Scientist: The target is the TipAS antibiotic-recognition domain-containing protein from Pediococcus acidilactici.

Target sequence: MEVANQHYLALSEAQLQKADALEKELGTLLREALTQNSDATTAAIFTAHQEWLKIMVGKQYSPAYHQNLAQMYQADERFQRHYDELAGQRGAGQLLSEVILTKLR

Starting minibinder sequence: METQIFKFPDIAGNPKELIATQIAERTLFITLDGKTLILTIDDKGRGVYEKAEIPIDDPNLIIILHFLKSSLRNKIRRQ

Predicted starting complex, target first:
Amino acid sequence: MEVANQHYLALSEAQLQKADALEKELGTLLREALTQNSDATTAAIFTAHQEWLKIMVGKQYSPAYHQNLAQMYQADERFQRHYDELAGQRGAGQLLSEVILTKLR
Amino acid sequence: METQIFKFPDIAGNPKELIATQIAERTLFITLDGKTLILTIDDKGRGVYEKAEIPIDDPNLIIILHFLKSSLRNKIRRQ
Repeated sequence: MEVANQHYLALSEAQLQKADALEKELGTLLREALTQNSDATTAAIFTAHQEWLKIMVGKQYSPAYHQNLAQMYQADERFQRHYDELAGQRGAGQLLSEVILTKLR
Repeated sequence: METQIFKFPDIAGNPKELIATQIAERTLFITLDGKTLILTIDDKGRGVYEKAEIPIDDPNLIIILHFLKSSLRNKIRRQ
């Protein structure tokens, strides 16, 4: 009965394109912040990641879930590596987690 | 054949474990909370699911698969 399903993730193509754009923006912001951070850059980083996460998990987004995700980033370098690659610089994933946890304290 | 284990809190804060085994160049066997699926990633990076016991809109699946796809691309490039 189980036949191969041709199915992309539950997200629409438009949602995936917006998520991709948000991650490209996030990579640029993280690179900027690693060089010279500001309150404006920090706020933009949080907003971009929050918008990305709302696309990815929809109505299940909550500040508590966002905090849990950020703590996972600190605990597992595989998630940090993703963001370091997006920014093109080591430390971006750690910075992202710190921004989220500081904002949602 | 490589296996990755992800330990993370779910939306409610309960500990969950996702196990991903690469069984072919672009094919993963995934276990999440005792349920399984087979995921094949096409040339465009999109997933095709088979034998899915895990809901495809499960936020834990969506999030962890996002990071798994990044890891697979890096491994493929090294070949």

Colleague: The structures and outcomes discussed here are a model's predictions, plausible but not measured.

Scientist: What does the swap V48I, in the binder's fifth strand, do?

Colleague: Predicted binding is about the same. V48 only grazes target N5, and the slightly larger isoleucine grazes target A4 instead. Neither makes a substantial contact, and the starting design remains the running best.

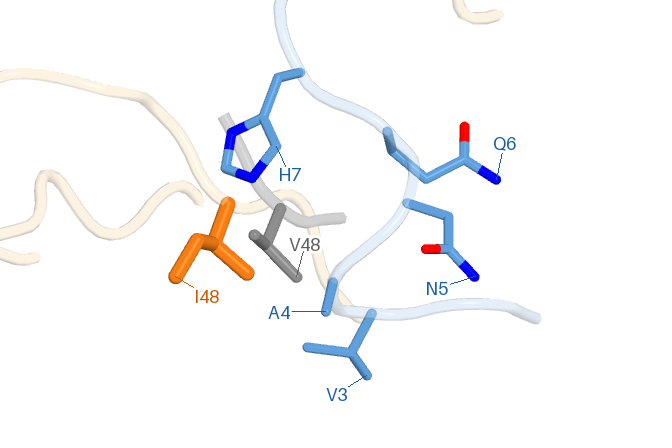
V48I beside target V3, A4, N5, Q6 and H7, with the old side chain gray, the new one orange and target residues blue. Dashes in these pictures mark polar contacts in a single prediction; only those that persist from model to model count as bonds in the text.

Scientist: How about I5A, in the first strand?

Colleague: That candidate scores level with the start and is set aside. Binder position 5 hydrogen-bonds to target R78 through its backbone, which alanine does too. That probably explains why most of the side chain can go without cost.

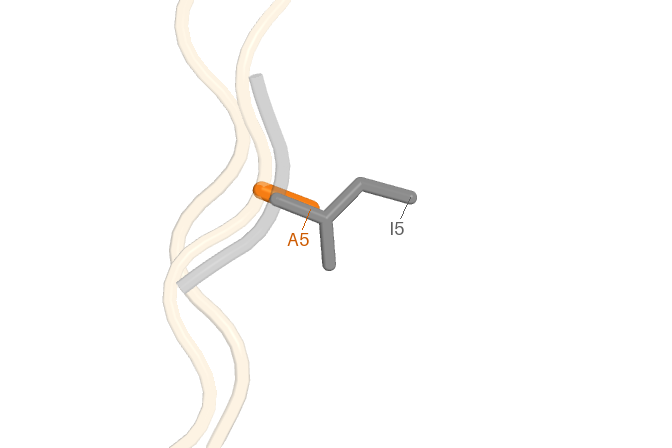
I5A, with no target residue near enough to be drawn.

Scientist: And I11V, in a binder loop?

Colleague: It is expected neither to help nor to hurt. I11 rests against target Q60 and Y65, while the shorter valine reaches only Y65. The Q60 contact seems dispensable here, and the running best is unchanged.

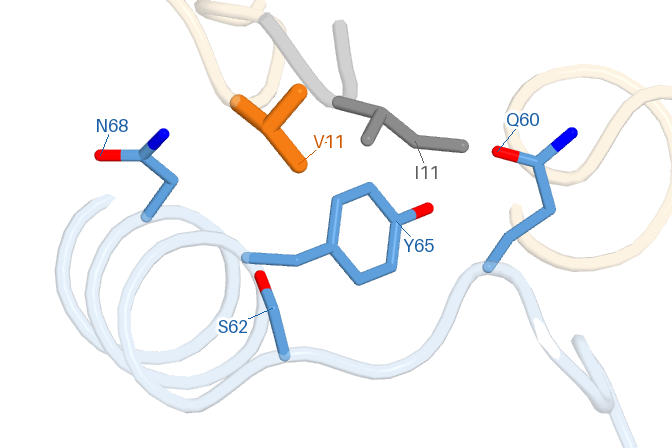
I11V with target Q60, S62, Y65 and N68.

Scientist: Back in the fifth strand, what happens with V48L?

Colleague: There is no predicted change, so valine stays. Leucine gives up the faint touch on target N5 and finds no lasting partner. Three aliphatic side chains fare alike, suggesting that this position contributes little to the interface.

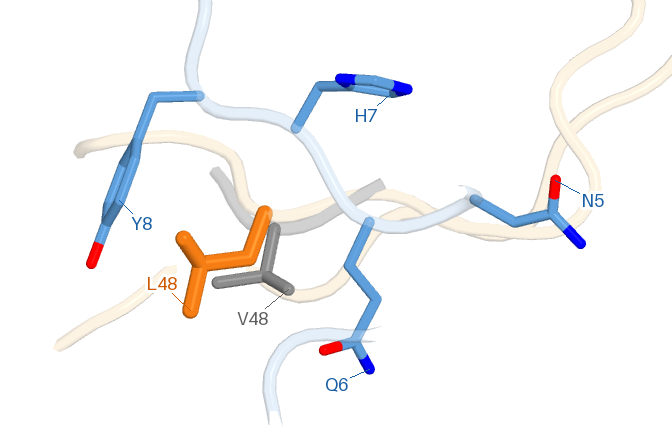
V48L near target N5, Q6, H7 and Y8.

Scientist: What about the loop swap D57N?

Colleague: It is a predicted gain, and this candidate becomes the running best. Aspartate and asparagine both just brush target A10, so the local contact doesn't explain it. Elsewhere, binder I41 now packs against target Y8, and the backbone of Y8 gains hydrogen bonds to binder Y49 and to the backbone of binder G45, although Y49 loses its packing with target L9. Removing the negative charge may let this side of the binder settle differently.

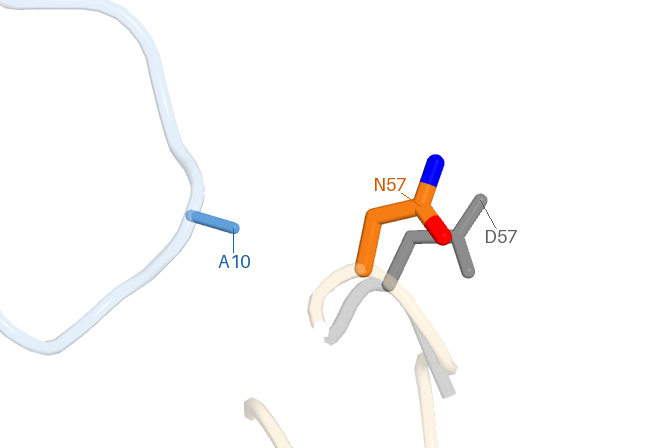
D57N beside target A10.

Scientist: With N57 in place, how does I63M fare in the binder's helix?

Colleague: It scores far below the running best and is dropped. I63 sits against target W52 and M56, whereas with methionine the model cannot place the binder reliably. Both residues are hydrophobic, so my inference is that this patch needs isoleucine's branched shape as well as its greasiness.

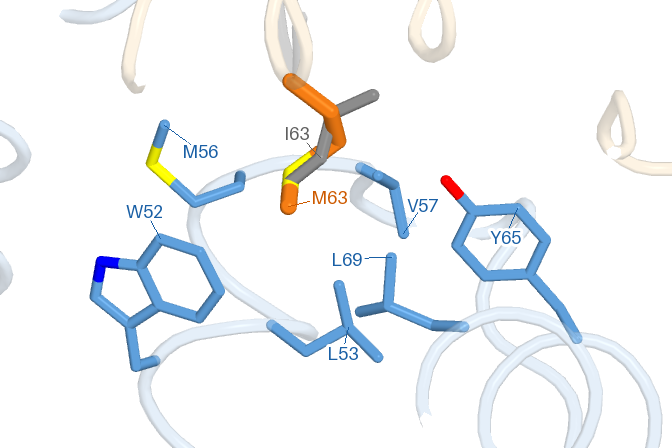
I63M among target W52, L53, M56, V57, Y65 and L69.

Scientist: What does F6K do in the first strand?

Colleague: Predicted binding is much weaker, so phenylalanine stays. Its ring lies against target R78 and F79, and the lysine candidate has no dependable bound arrangement. Losing the aromatic surface and bringing a positive charge near an arginine could both contribute.

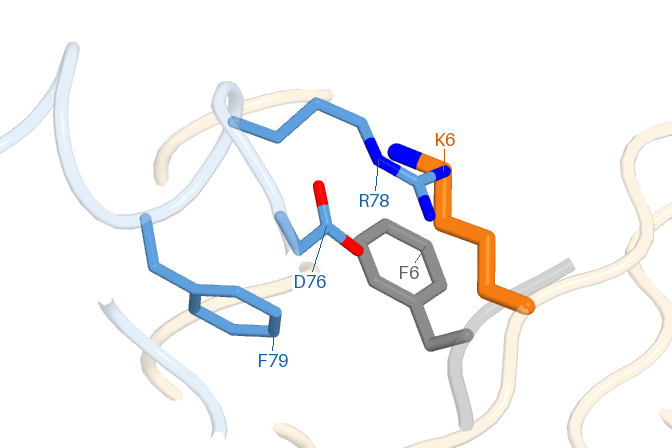
F6K laid onto the earlier design's pose, with target D76, R78 and F79.

Scientist: And H66Y, in the helix?

Colleague: It comes out about even and isn't kept. H66 hydrogen-bonds to target E23 and packs with W52, M56 and H82. Tyrosine instead bonds to target D20 and lies against L9, A19, E23, W52 and M56. Other contacts shift too: binder K69 trades packing with target Y8 for a salt bridge to D20, and binder S70 loses its bond to target H82. The gains and losses may simply cancel.

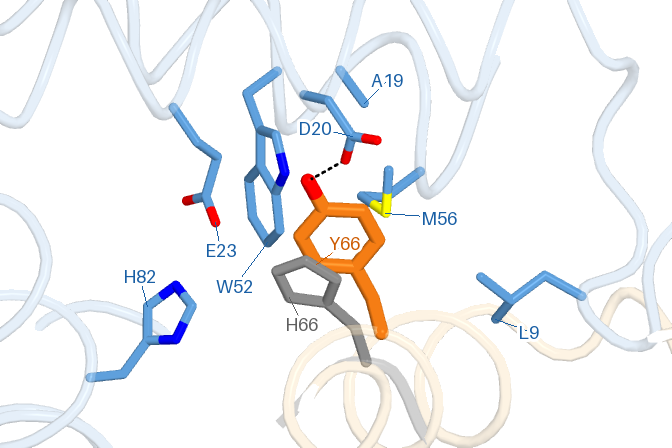
H66Y with target L9, A19, D20, E23, W52, M56 and H82.

Scientist: How does I64W, in the same helix, compare?

Colleague: That candidate is expected to be a weaker binder, so I64 stays. Tryptophan keeps isoleucine's contact with target F79 and adds M72, and binder I62 and I63 gain packing too. However, the contacts with target Y8 that arrived with D57N disappear. The bulky ring may nudge the binder away from that arrangement.

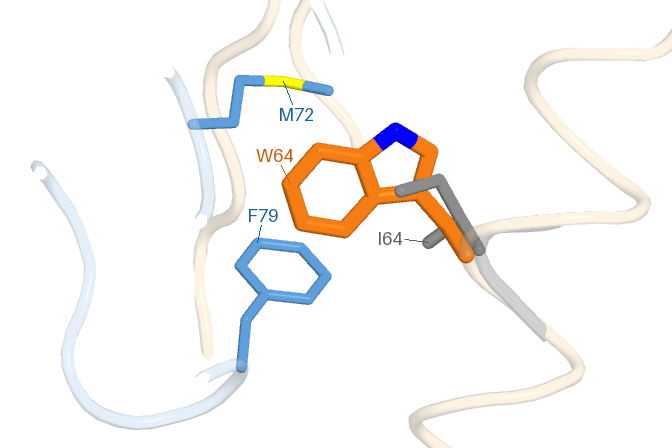
I64W beside target M72 and F79.

Scientist: What comes of Y49F, in the fifth strand?

Colleague: A large predicted gain, making D57N/Y49F the running best. The tyrosine hydrogen-bonds to the backbone of target Y8, while phenylalanine, lacking the hydroxyl, packs against target Y8 and L9. The pose also shifts. The backbones of binder N57 and P59 now bond to target Q60 and Y65, respectively, and P59 nestles against Y65. Meanwhile binder F8, P9 and I11 lose their packing with target M72, N68 and Q60. A nonpolar ring may allow a better overall seating, so the benefit need not be purely local.

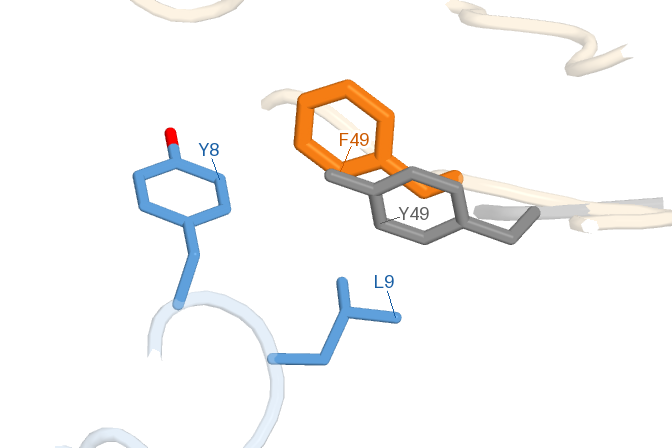
Y49F with target Y8 and L9, the old binder laid onto the new pose.

Scientist: What does the loop swap A52Y do on that background?

Colleague: Predicted binding holds steady, and alanine stays. A52 skims target M1 and E2. Tyrosine packs against target V3 and A4 and bonds to the A4 backbone, while binder N60 picks up target Y65. The added contacts bring no evident benefit.

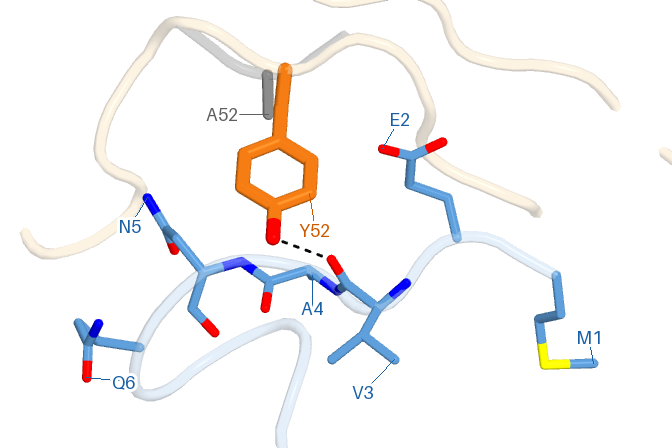
A52Y alongside target M1, E2, V3, A4, N5 and Q6.

Scientist: And K69E, a charge reversal in the helix?

Colleague: It is expected to help, and the running best becomes D57N/Y49F/K69E. Lysine and glutamate both hydrogen-bond to target Y8, but binder R46 now forms a salt bridge with target D20. Perhaps the reversed charge helps position that arginine, though this is only an inference.

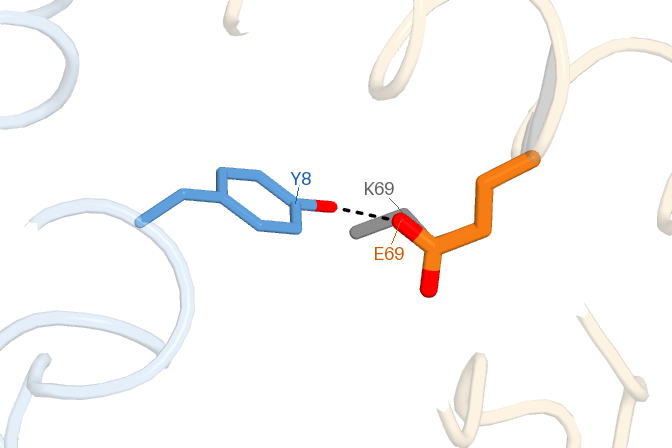
K69E beside target Y8.

Scientist: Returning to the first strand, how does F6V do?

Colleague: It is a predicted loss and is discarded. Phenylalanine packs against target R78 and F79, whereas valine hardly reaches R78. The bridge from binder R46 to target D20 also goes. Taken with F6K, this suggests that the broad ring matters, since a small hydrophobic residue doesn't replace it.

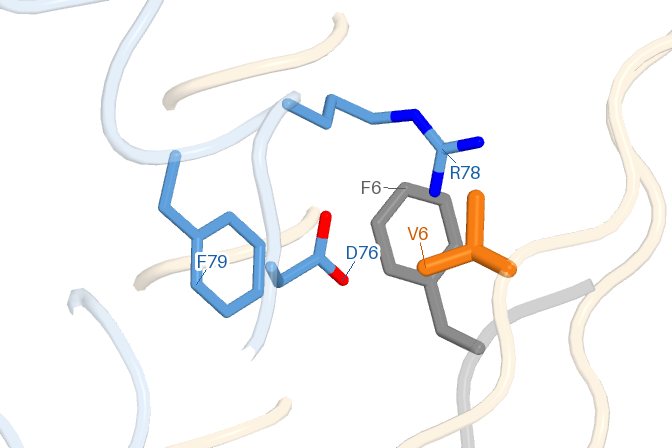
F6V with target D76, R78 and F79.

Scientist: What about I11K, in the loop?

Colleague: It scores alongside the running best, which stays as it is. In this pose I11 only brushes target Q60, and lysine hydrogen-bonds to it. The bridge between binder R46 and target D20 is lost, so either the changes offset each other or neither counts for much.

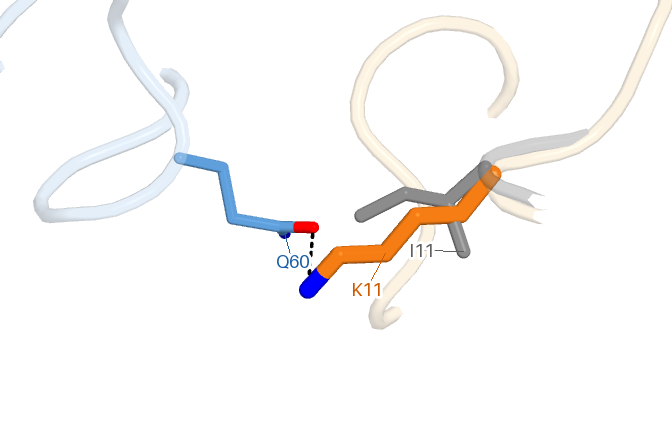
I11K beside target Q60.

Scientist: How does the helix respond to I63P?

Colleague: The swap is expected to hurt badly and isn't kept. I63 now fits against target W52, L53, V57 and L69, while proline reaches only L69 and M72. Binder N60 loses its bond to target Y65, binder I64 leaves target F79, and binder F67 trades target Y73 for R78. Proline lacks a backbone NH and may distort the helix. Like methionine, it probably also fails to reproduce isoleucine's fit.

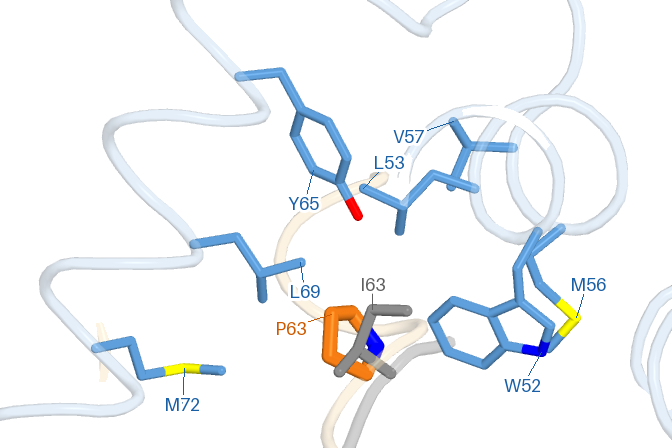
I63P among target W52, L53, M56, V57, Y65, L69 and M72.

Scientist: And the loop swap A52Q?

Colleague: No predicted gain or loss, so alanine stays. Neither residue holds a lasting contact with the target in this comparison, though binder F49 picks up target Q6. As with A52Y, the position looks tolerant.

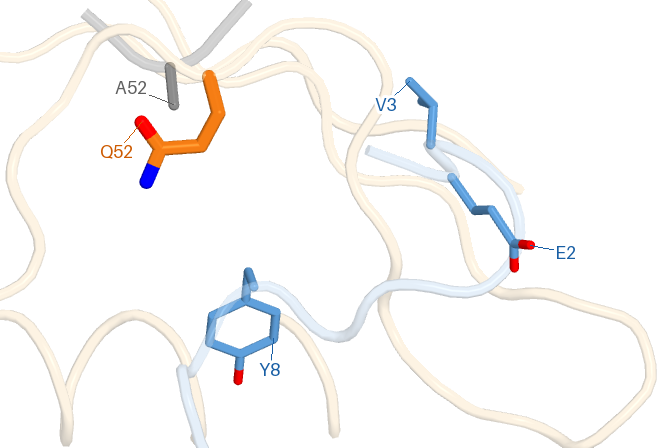
A52Q near target E2, V3 and Y8.

Scientist: What does R78M do, near the end of the binder's helix?

Colleague: Predicted binding is essentially unchanged, and the running best stands. The binder's R78 forms a salt bridge with target E85, while methionine has no steady partner. That bridge seems to add little, as often happens when water can compete for the charges.

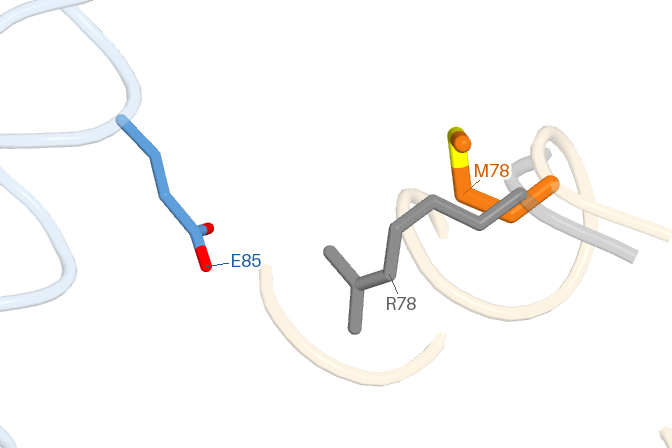
Binder R78M beside target E85.

Scientist: How about P55V, in a loop?

Colleague: It scores about the same and isn't carried forward. Neither proline nor valine keeps in contact with the target, which fits the lack of an effect.

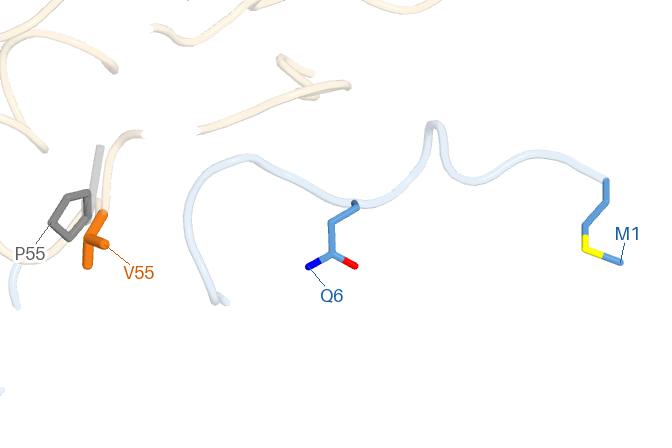
P55V near target M1 and Q6.

Scientist: Which candidate is best overall?

Colleague: D57N/Y49F/K69E. It is expected to be a much stronger binder than the start, and its interface is predicted with confidence.

Its sequence is: METQIFKFPDIAGNPKELIATQIAERTLFITLDGKTLILTIDDKGRGVFEKAEIPINDPNLIIILHFLESSLRNKIRRQ

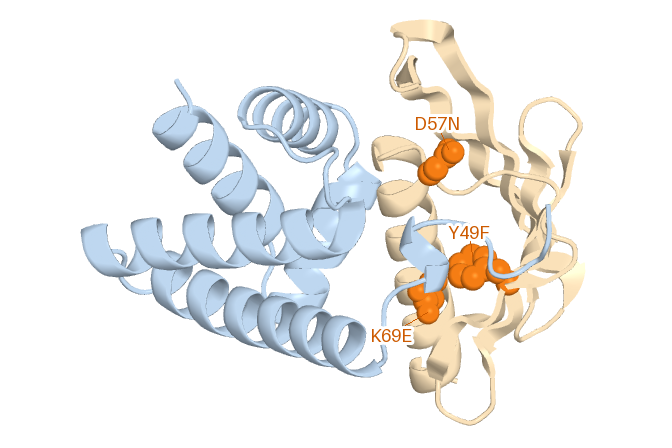
The whole final complex, with the target pale blue, the binder pale orange and side chains that differ from the start as orange spheres.

Scientist: So what does this target want from a binder?

Colleague: The predictions favor a helix with a closely fitting hydrophobic face. Binder I63 sits against target W52, L53, V57 and L69, flanked by binder P59 and I62. Binder I64 meets target F79, and binder F67 meets target Y73, F79, H82 and Y83. On the binder's strands, they favor phenylalanine at position 6, against target R78 and F79, and at position 49, against target Y8.

Among the binder's polar residues, the predictions prefer neutral asparagine to aspartate at 57, and glutamate to lysine at 69. Position 66 accepts histidine or tyrosine, each combining ring packing with a hydrogen bond to a target acid. Binder R46 bridges to target E13 and D20, and binder Q4, N60 and N74 bond to target R78, Y65 and E85, respectively, though no swap tests these positions directly.

Binder positions 5, 11, 48, 52, 55 and 78 tolerate the swaps tried without improving. The predictions argue against methionine or proline at 63, lysine or valine in place of the ring at 6, and the bulk of tryptophan at 64.